Changing a Minibinder Against a Lachnospiraceae Thioesterase Domain

The surface covered by the binder spanned short helices, strands and connecting loops, with charged side chains scattered among nonpolar ones. It belonged to a thioesterase domain-containing protein from unclassified Lachnospiraceae, and the sequence used may represent only one domain.

Target sequence: MKNYDEIRNHFYGTLGFIQLLDMRITELKEGYCKGEMPLRPEILNPLGTVHGGCTFALADTIGGSAALTHGKSVVTVDSNIHYLAPACNTEKLIAEAKEIKYGATIALYEVNVYKDDGTMVATSTQSYFIVSDRAPGRED

Starting binder sequence: RFPLELEDMSPKSLKVLLKSTERRLRYYKRRLRRTPKGDKMTRKFSRRMIREYRAERRAVKRELAAQ

Predicted starting complex, target first:
């Protein structure tokens, strides 16, 4: 029943920001996504910490992927992120998105970002607007 | 060891992932070749990514063969 091919094709199938940052999905379930981003030298500050914008990009992308498990397109409409620890001394960052609410118009997710050792480097709340139903004949 | 839940992926999704893995592997192989030997950090990172994507490719191919 849940085959998420559309989500994986979106994530891996074309050139873009996801591929520029080498993001990968590691787990995908209804309303849930876990993914990773390696610490490429290009995303590091001089002290070896990940640029906060790249940490956000991972959180937003993984949150959006979790929202896509419901079958409709989404776009980010609001975000709040708090950086709790330096993103350094790790080979990758890991983001975990958990659904708070999937409504008729707005979907809300908690997305936390971790180091390899489990240290939380950021916590976020991501809000997505549910854009359209691609299935012919579907009514809201 | 390898964190991807490959057994939950359809053959179609595994093929898409395999193409992405091979593209990323080619990228890092080229990057390693073009990175000056004095840039030890970039070369070390590239070698690590090559190892990881080779392992990913092996795992994806094994799962496709099993399905």

The 67-residue binder had two helices and an N-terminal loop, and initially it could not be placed reliably on the target. All structures and outcomes here were computed, not measured, and real binding may differ. Each mutant was made from and compared with the baseline, the best design up to that point.

1. Y53D, in the binder's second helix, left the ranking about the same. The aspartate formed a salt bridge with target R24, a natural partner for an acid, but this brought no overall advantage and the change was not kept.

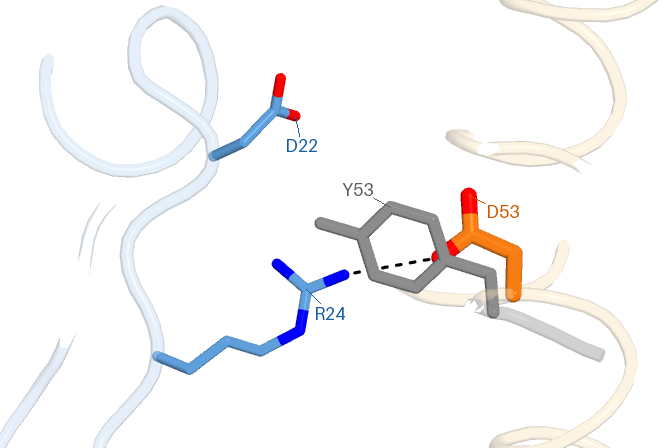
Y53D beside target D22 and R24, with the old side chain gray, the new one orange and target residues blue. The close-ups each come from a single predicted structure, whose polar contacts are dashed; the text counts only contacts that most of the models share.

2. F2M, in the binder's N-terminal loop, had a neutral predicted effect. A flexible hydrophobic chain replaced an aromatic ring, but the binder's placement remained uncertain, and the baseline stood.

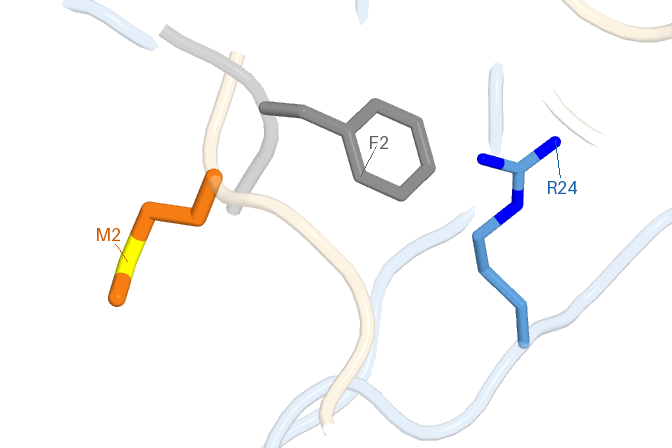
F2M with target R24.

3. S13W in the first helix and E56G in the second together ranked worse. One added bulk, while the other removed a charge and introduced a residue that tends to destabilize helices. With no reliable placement, neither could be singled out, and both were dropped.

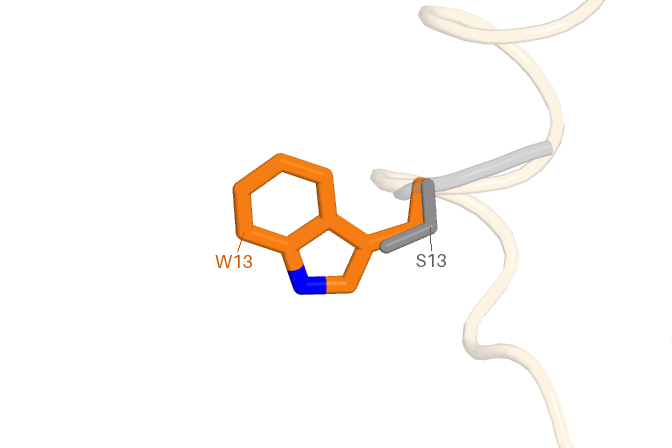
S13W, with the old binder overlaid on the new pose and no target residue near enough to draw.

4. With R24F, in the binder's first helix, predicted binding was weaker. Phenylalanine lacks arginine's charge and hydrogen-bond donors, which may have mattered, but the docking was too uncertain to tell. Arginine stayed.

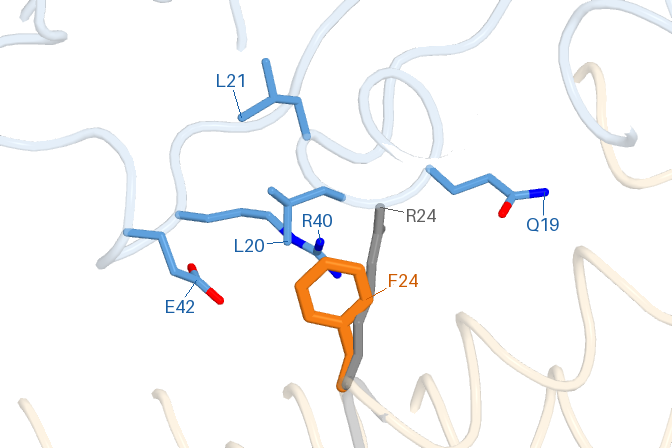
R24F near target Q19, L20, L21, R40 and E42, with the old binder overlaid on the new pose.

5. R31W, later in the first helix, scored about level with the baseline. The tryptophan only grazed target E42, an acid that offers little to a large hydrophobic ring, and it was not adopted.

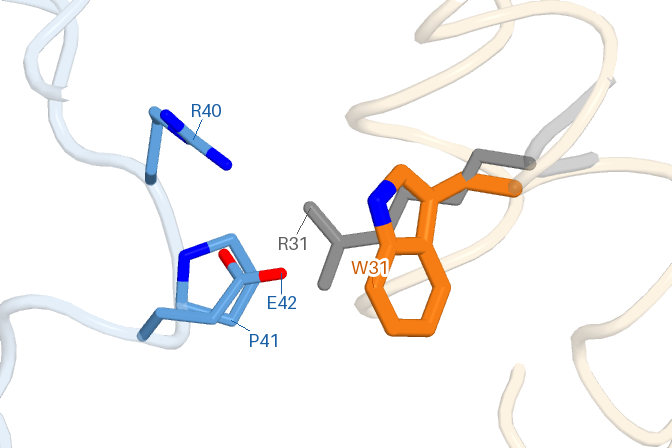
R31W with target R40, P41 and E42.

6. F45Q, in the second helix, made no appreciable difference to the ranking. Neither the ring nor its polar replacement gave a dependable binding arrangement, so no contacts could be compared. Phenylalanine remained.

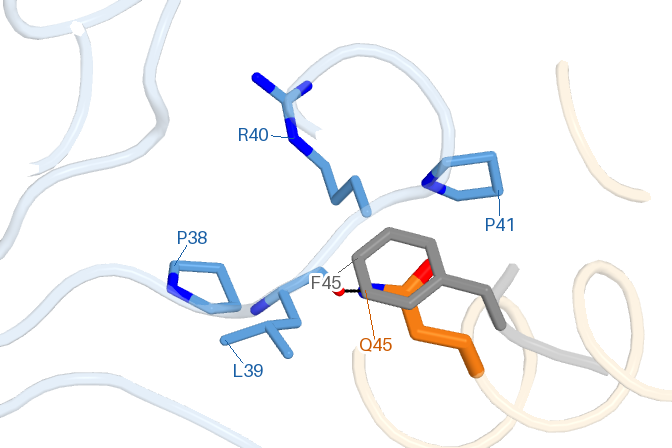
F45Q with target P38, L39, R40 and P41.

7. The predicted effect of R48L, also in the second helix, was negative. Leucine removed a positive charge, but the complex was poorly defined before and after, leaving the cause open. The starting design remained the baseline.

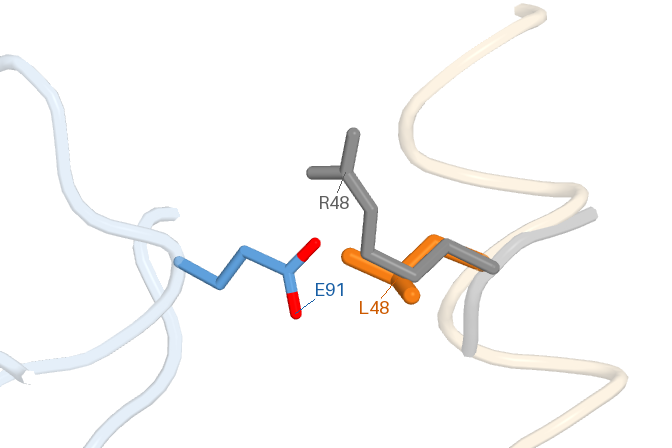
R48L with target E91.

8. P3G, in the N-terminal loop, ranked far better and became the baseline. The binder now had a defined position, although the glycine merely brushed target T26. So slight a contact could not explain the gain. Replacing rigid proline may instead have freed the loop to settle against the target's strands.

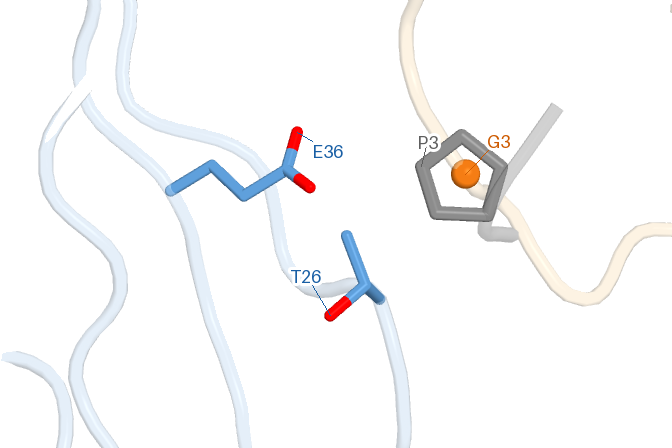
P3G with target T26 and E36.

9. L17A, in the first helix, was inferior by the score and was discarded. Both side chains rested against target Y12, but alanine offered less nonpolar surface to the ring. Binder M9 and S20 gained contacts with that tyrosine, while binder R23 lost its hydrogen bond to the tyrosine's backbone. Binder V16 also left target N9, and binder S20 lost its bond to target Q19. The helix had probably shifted around the smaller residue.

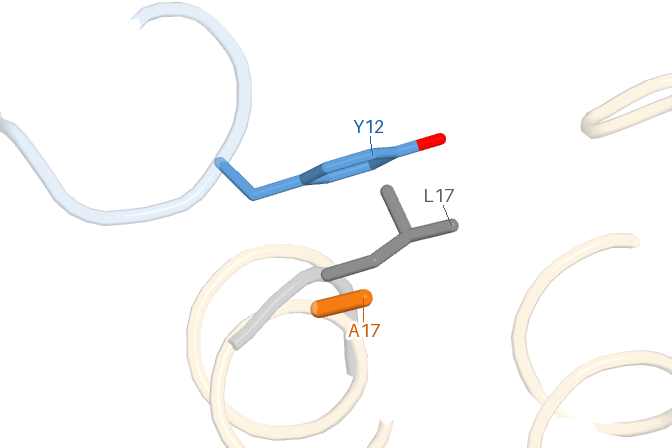
L17A with target Y12.

10. R48E made predicted binding much weaker and was rejected. The arginine had lain against target E91, forming a salt bridge and a hydrogen bond to its backbone. Glutamate could supply neither and would be expected to repel that acid, and the defined pose disappeared. A need for a positive donor here would also fit the earlier R48L result.

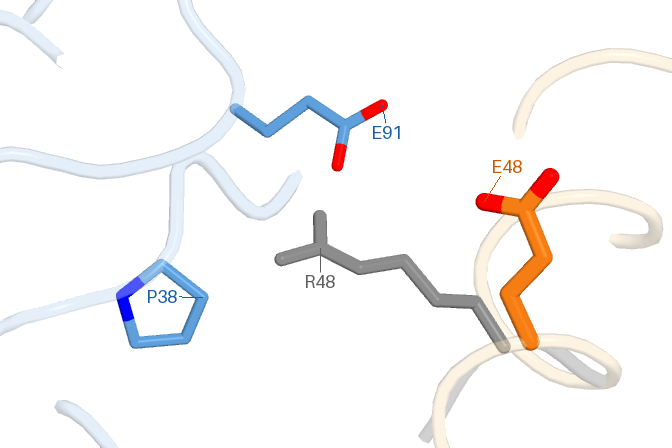
R48E with target P38 and E91.

11. L17A combined with Y53E ranked far worse, so the baseline held. Binder L17 had touched target Y12, while binder Y53 had hydrogen-bonded to target D22 and R24 and leaned on the latter. The mutant could no longer be docked reliably. Since L17A alone had been less damaging, Y53E probably added to the loss, perhaps by putting an acid near target D22. Y53D had been tolerated, but in a design with no settled interface to lose.

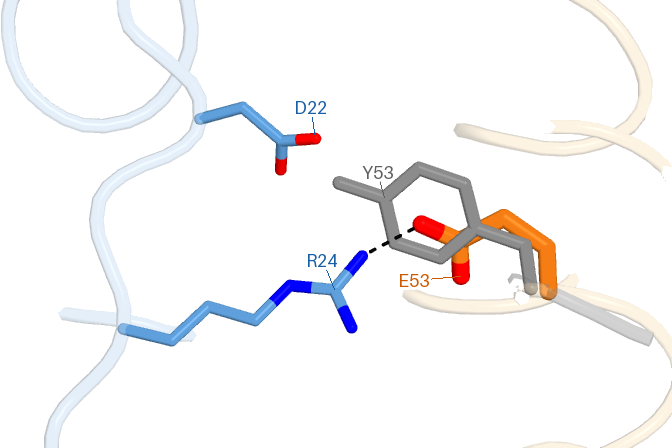
Y53E with target D22 and R24.

12. L4F in the loop and E56D in the second helix had a negative predicted effect and were not kept. Binder residue 4 moved from target R24 to target R8, and binder E5 left target E27. The shorter acid at position 56 preserved the salt bridge to target R24, while the binder's own R24 rearranged its contacts around target Q19, D22 and M23. Loop displacement was a plausible cause, but neither change was tested alone.

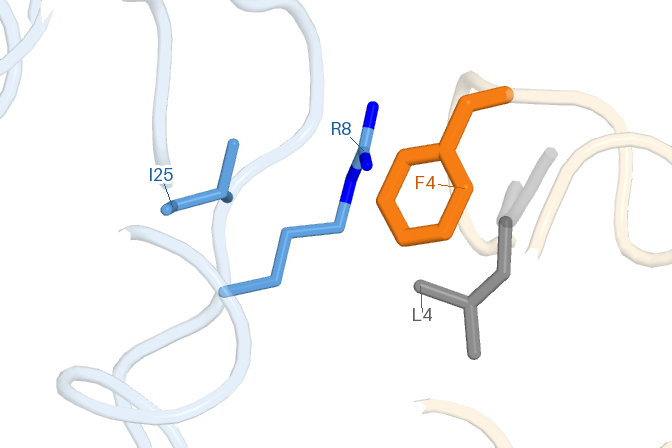
L4F near target R8 and I25, with the old binder overlaid on the new pose.

13. E5F, in the loop, left predicted binding essentially unchanged. Phenylalanine covered target T26 and E27 as glutamate had, without bringing a negative charge close to the latter. Relieving that apparent repulsion gave no net benefit, and glutamate stayed.

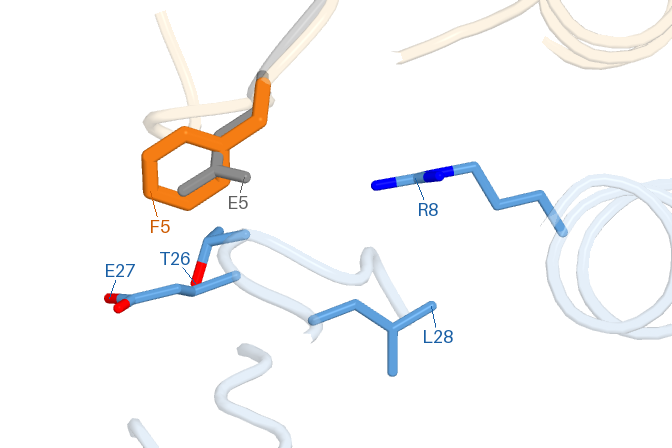
E5F with target R8, T26, E27 and L28.

14. E5A ranked worse and was set aside. Alanine also removed the charge, but it lost target E27 and scarcely reached target T26. Binder E52 gained a salt bridge to target R24, while binder S20, R23 and Y53 lost hydrogen bonds to the target. Taken with E5F, this suggested that size mattered more than charge at position 5.

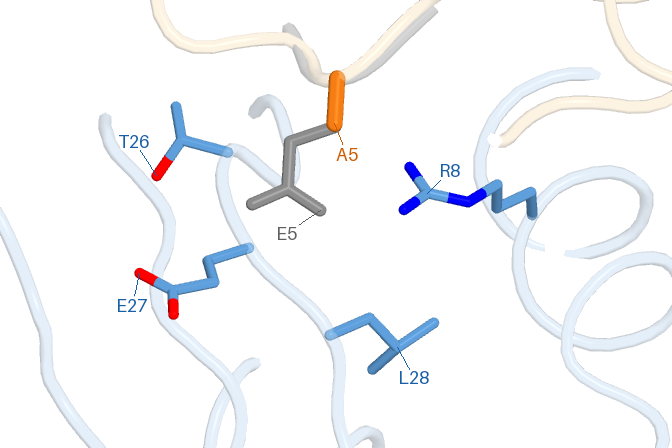
E5A with target R8, T26, E27 and L28.

15. Y28H, in the first helix, was superior by the score and was carried forward. Tyrosine had pressed against target D22 and hydrogen-bonded to it and to target R40; histidine kept only the bond to D22. Binder R24 gave up its salt bridge with target D22 but lay against it, moved away from the like charge of target R40, and switched its backbone hydrogen bond from target Q19 to M23. Binder E52 paired with target R24. The smaller ring may have allowed the surrounding charges a better arrangement.

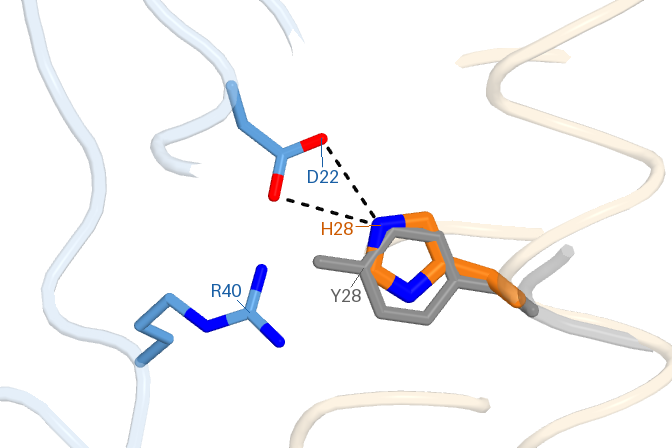
Y28H with target D22 and R40.

16. S20K and R24W, both in the first helix, together had a strongly negative predicted effect and were dropped. Binder S20 had sat against target Y12, and binder R24 had stretched over target Q19 and D22 to bond with the backbone of target M23. The mutant had no reliable placement. Crowding by lysine or loss of arginine's polar reach could have been responsible, the latter agreeing with R24F.

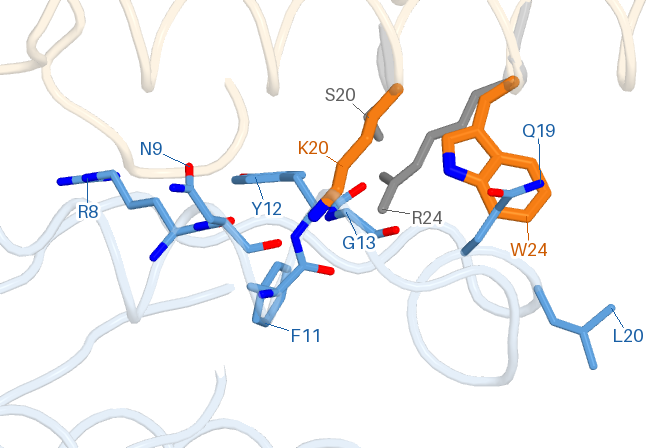
R24W and S20K near target Y12, G13 and Q19, among others, with the mutant overlaid on the earlier design's pose.

17. With L17V in the first helix and T42V in the second, predicted binding was stronger, and both were retained. Binder V17 still met target Y12, keeping more bulk there than alanine had. Replacing threonine's hydroxyl with a methyl group turned a glancing contact with target P41 into close packing, a good match for proline's nonpolar ring. Binder K12 reached target D5 and binder R24 reached target Y12, while binder V16 left target N9. The gain could not be assigned to either change alone.

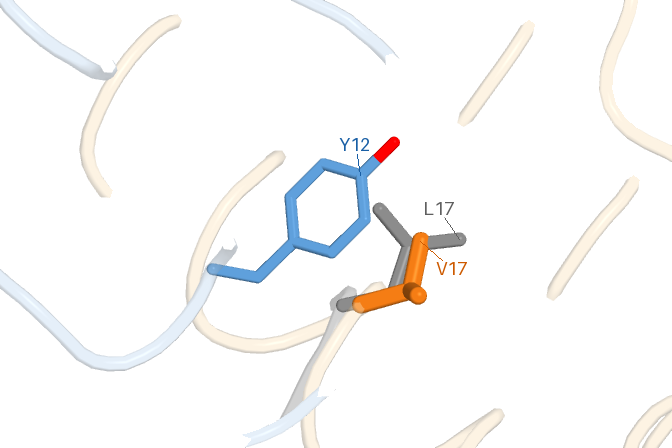
L17V with target Y12.

The best design was mutant 17, carrying P3G, L17V, Y28H and T42V. It ranked far better than the start, and its interface was predicted with confidence.

Final binder sequence: RFGLELEDMSPKSLKVVLKSTERRLRYHKRRLRRTPKGDKMVRKFSRRMIREYRAERRAVKRELAAQ

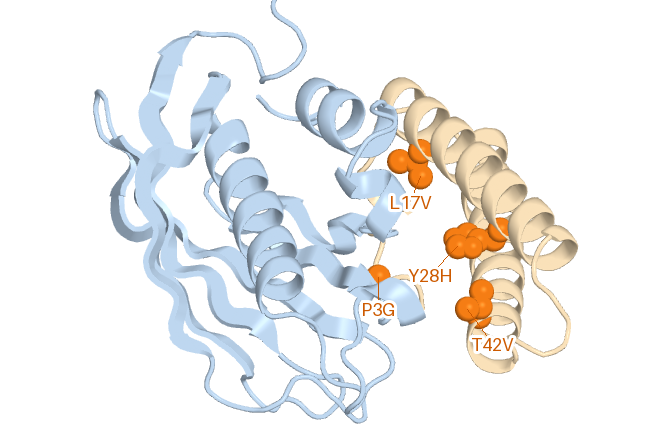
The final complex, with the target pale blue, the binder pale orange and side chains that differ from the start shown as orange spheres.

The predictions favored a binder that covered two nonpolar patches. Target Y12 was met by binder V16, V17 and S20, with leucine or valine suiting position 17. The target's stretch from P38 to P41 was covered by binder M41, V42, F45 and M49, although their individual contributions were not established.

Around these patches, the modelled interface favored complementary polar groups. Binder R48 paired with target E91, binder E52 and E56 with target R24, and binder R31 with target E42. Binder H28 and Y53 hydrogen-bonded to target D22, while the long side chains of binder R23 and R24 reached the target's backbone. In the loop, the predictions preferred glycine to proline at position 3 and a sizeable side chain at position 5.

They disfavored alanine at binder positions 5 and 17, loss or reversal of the charge at 48, and aromatic replacements at 24. Glutamate at 53 and lysine at 20 also warranted caution, though each was tested only alongside another change.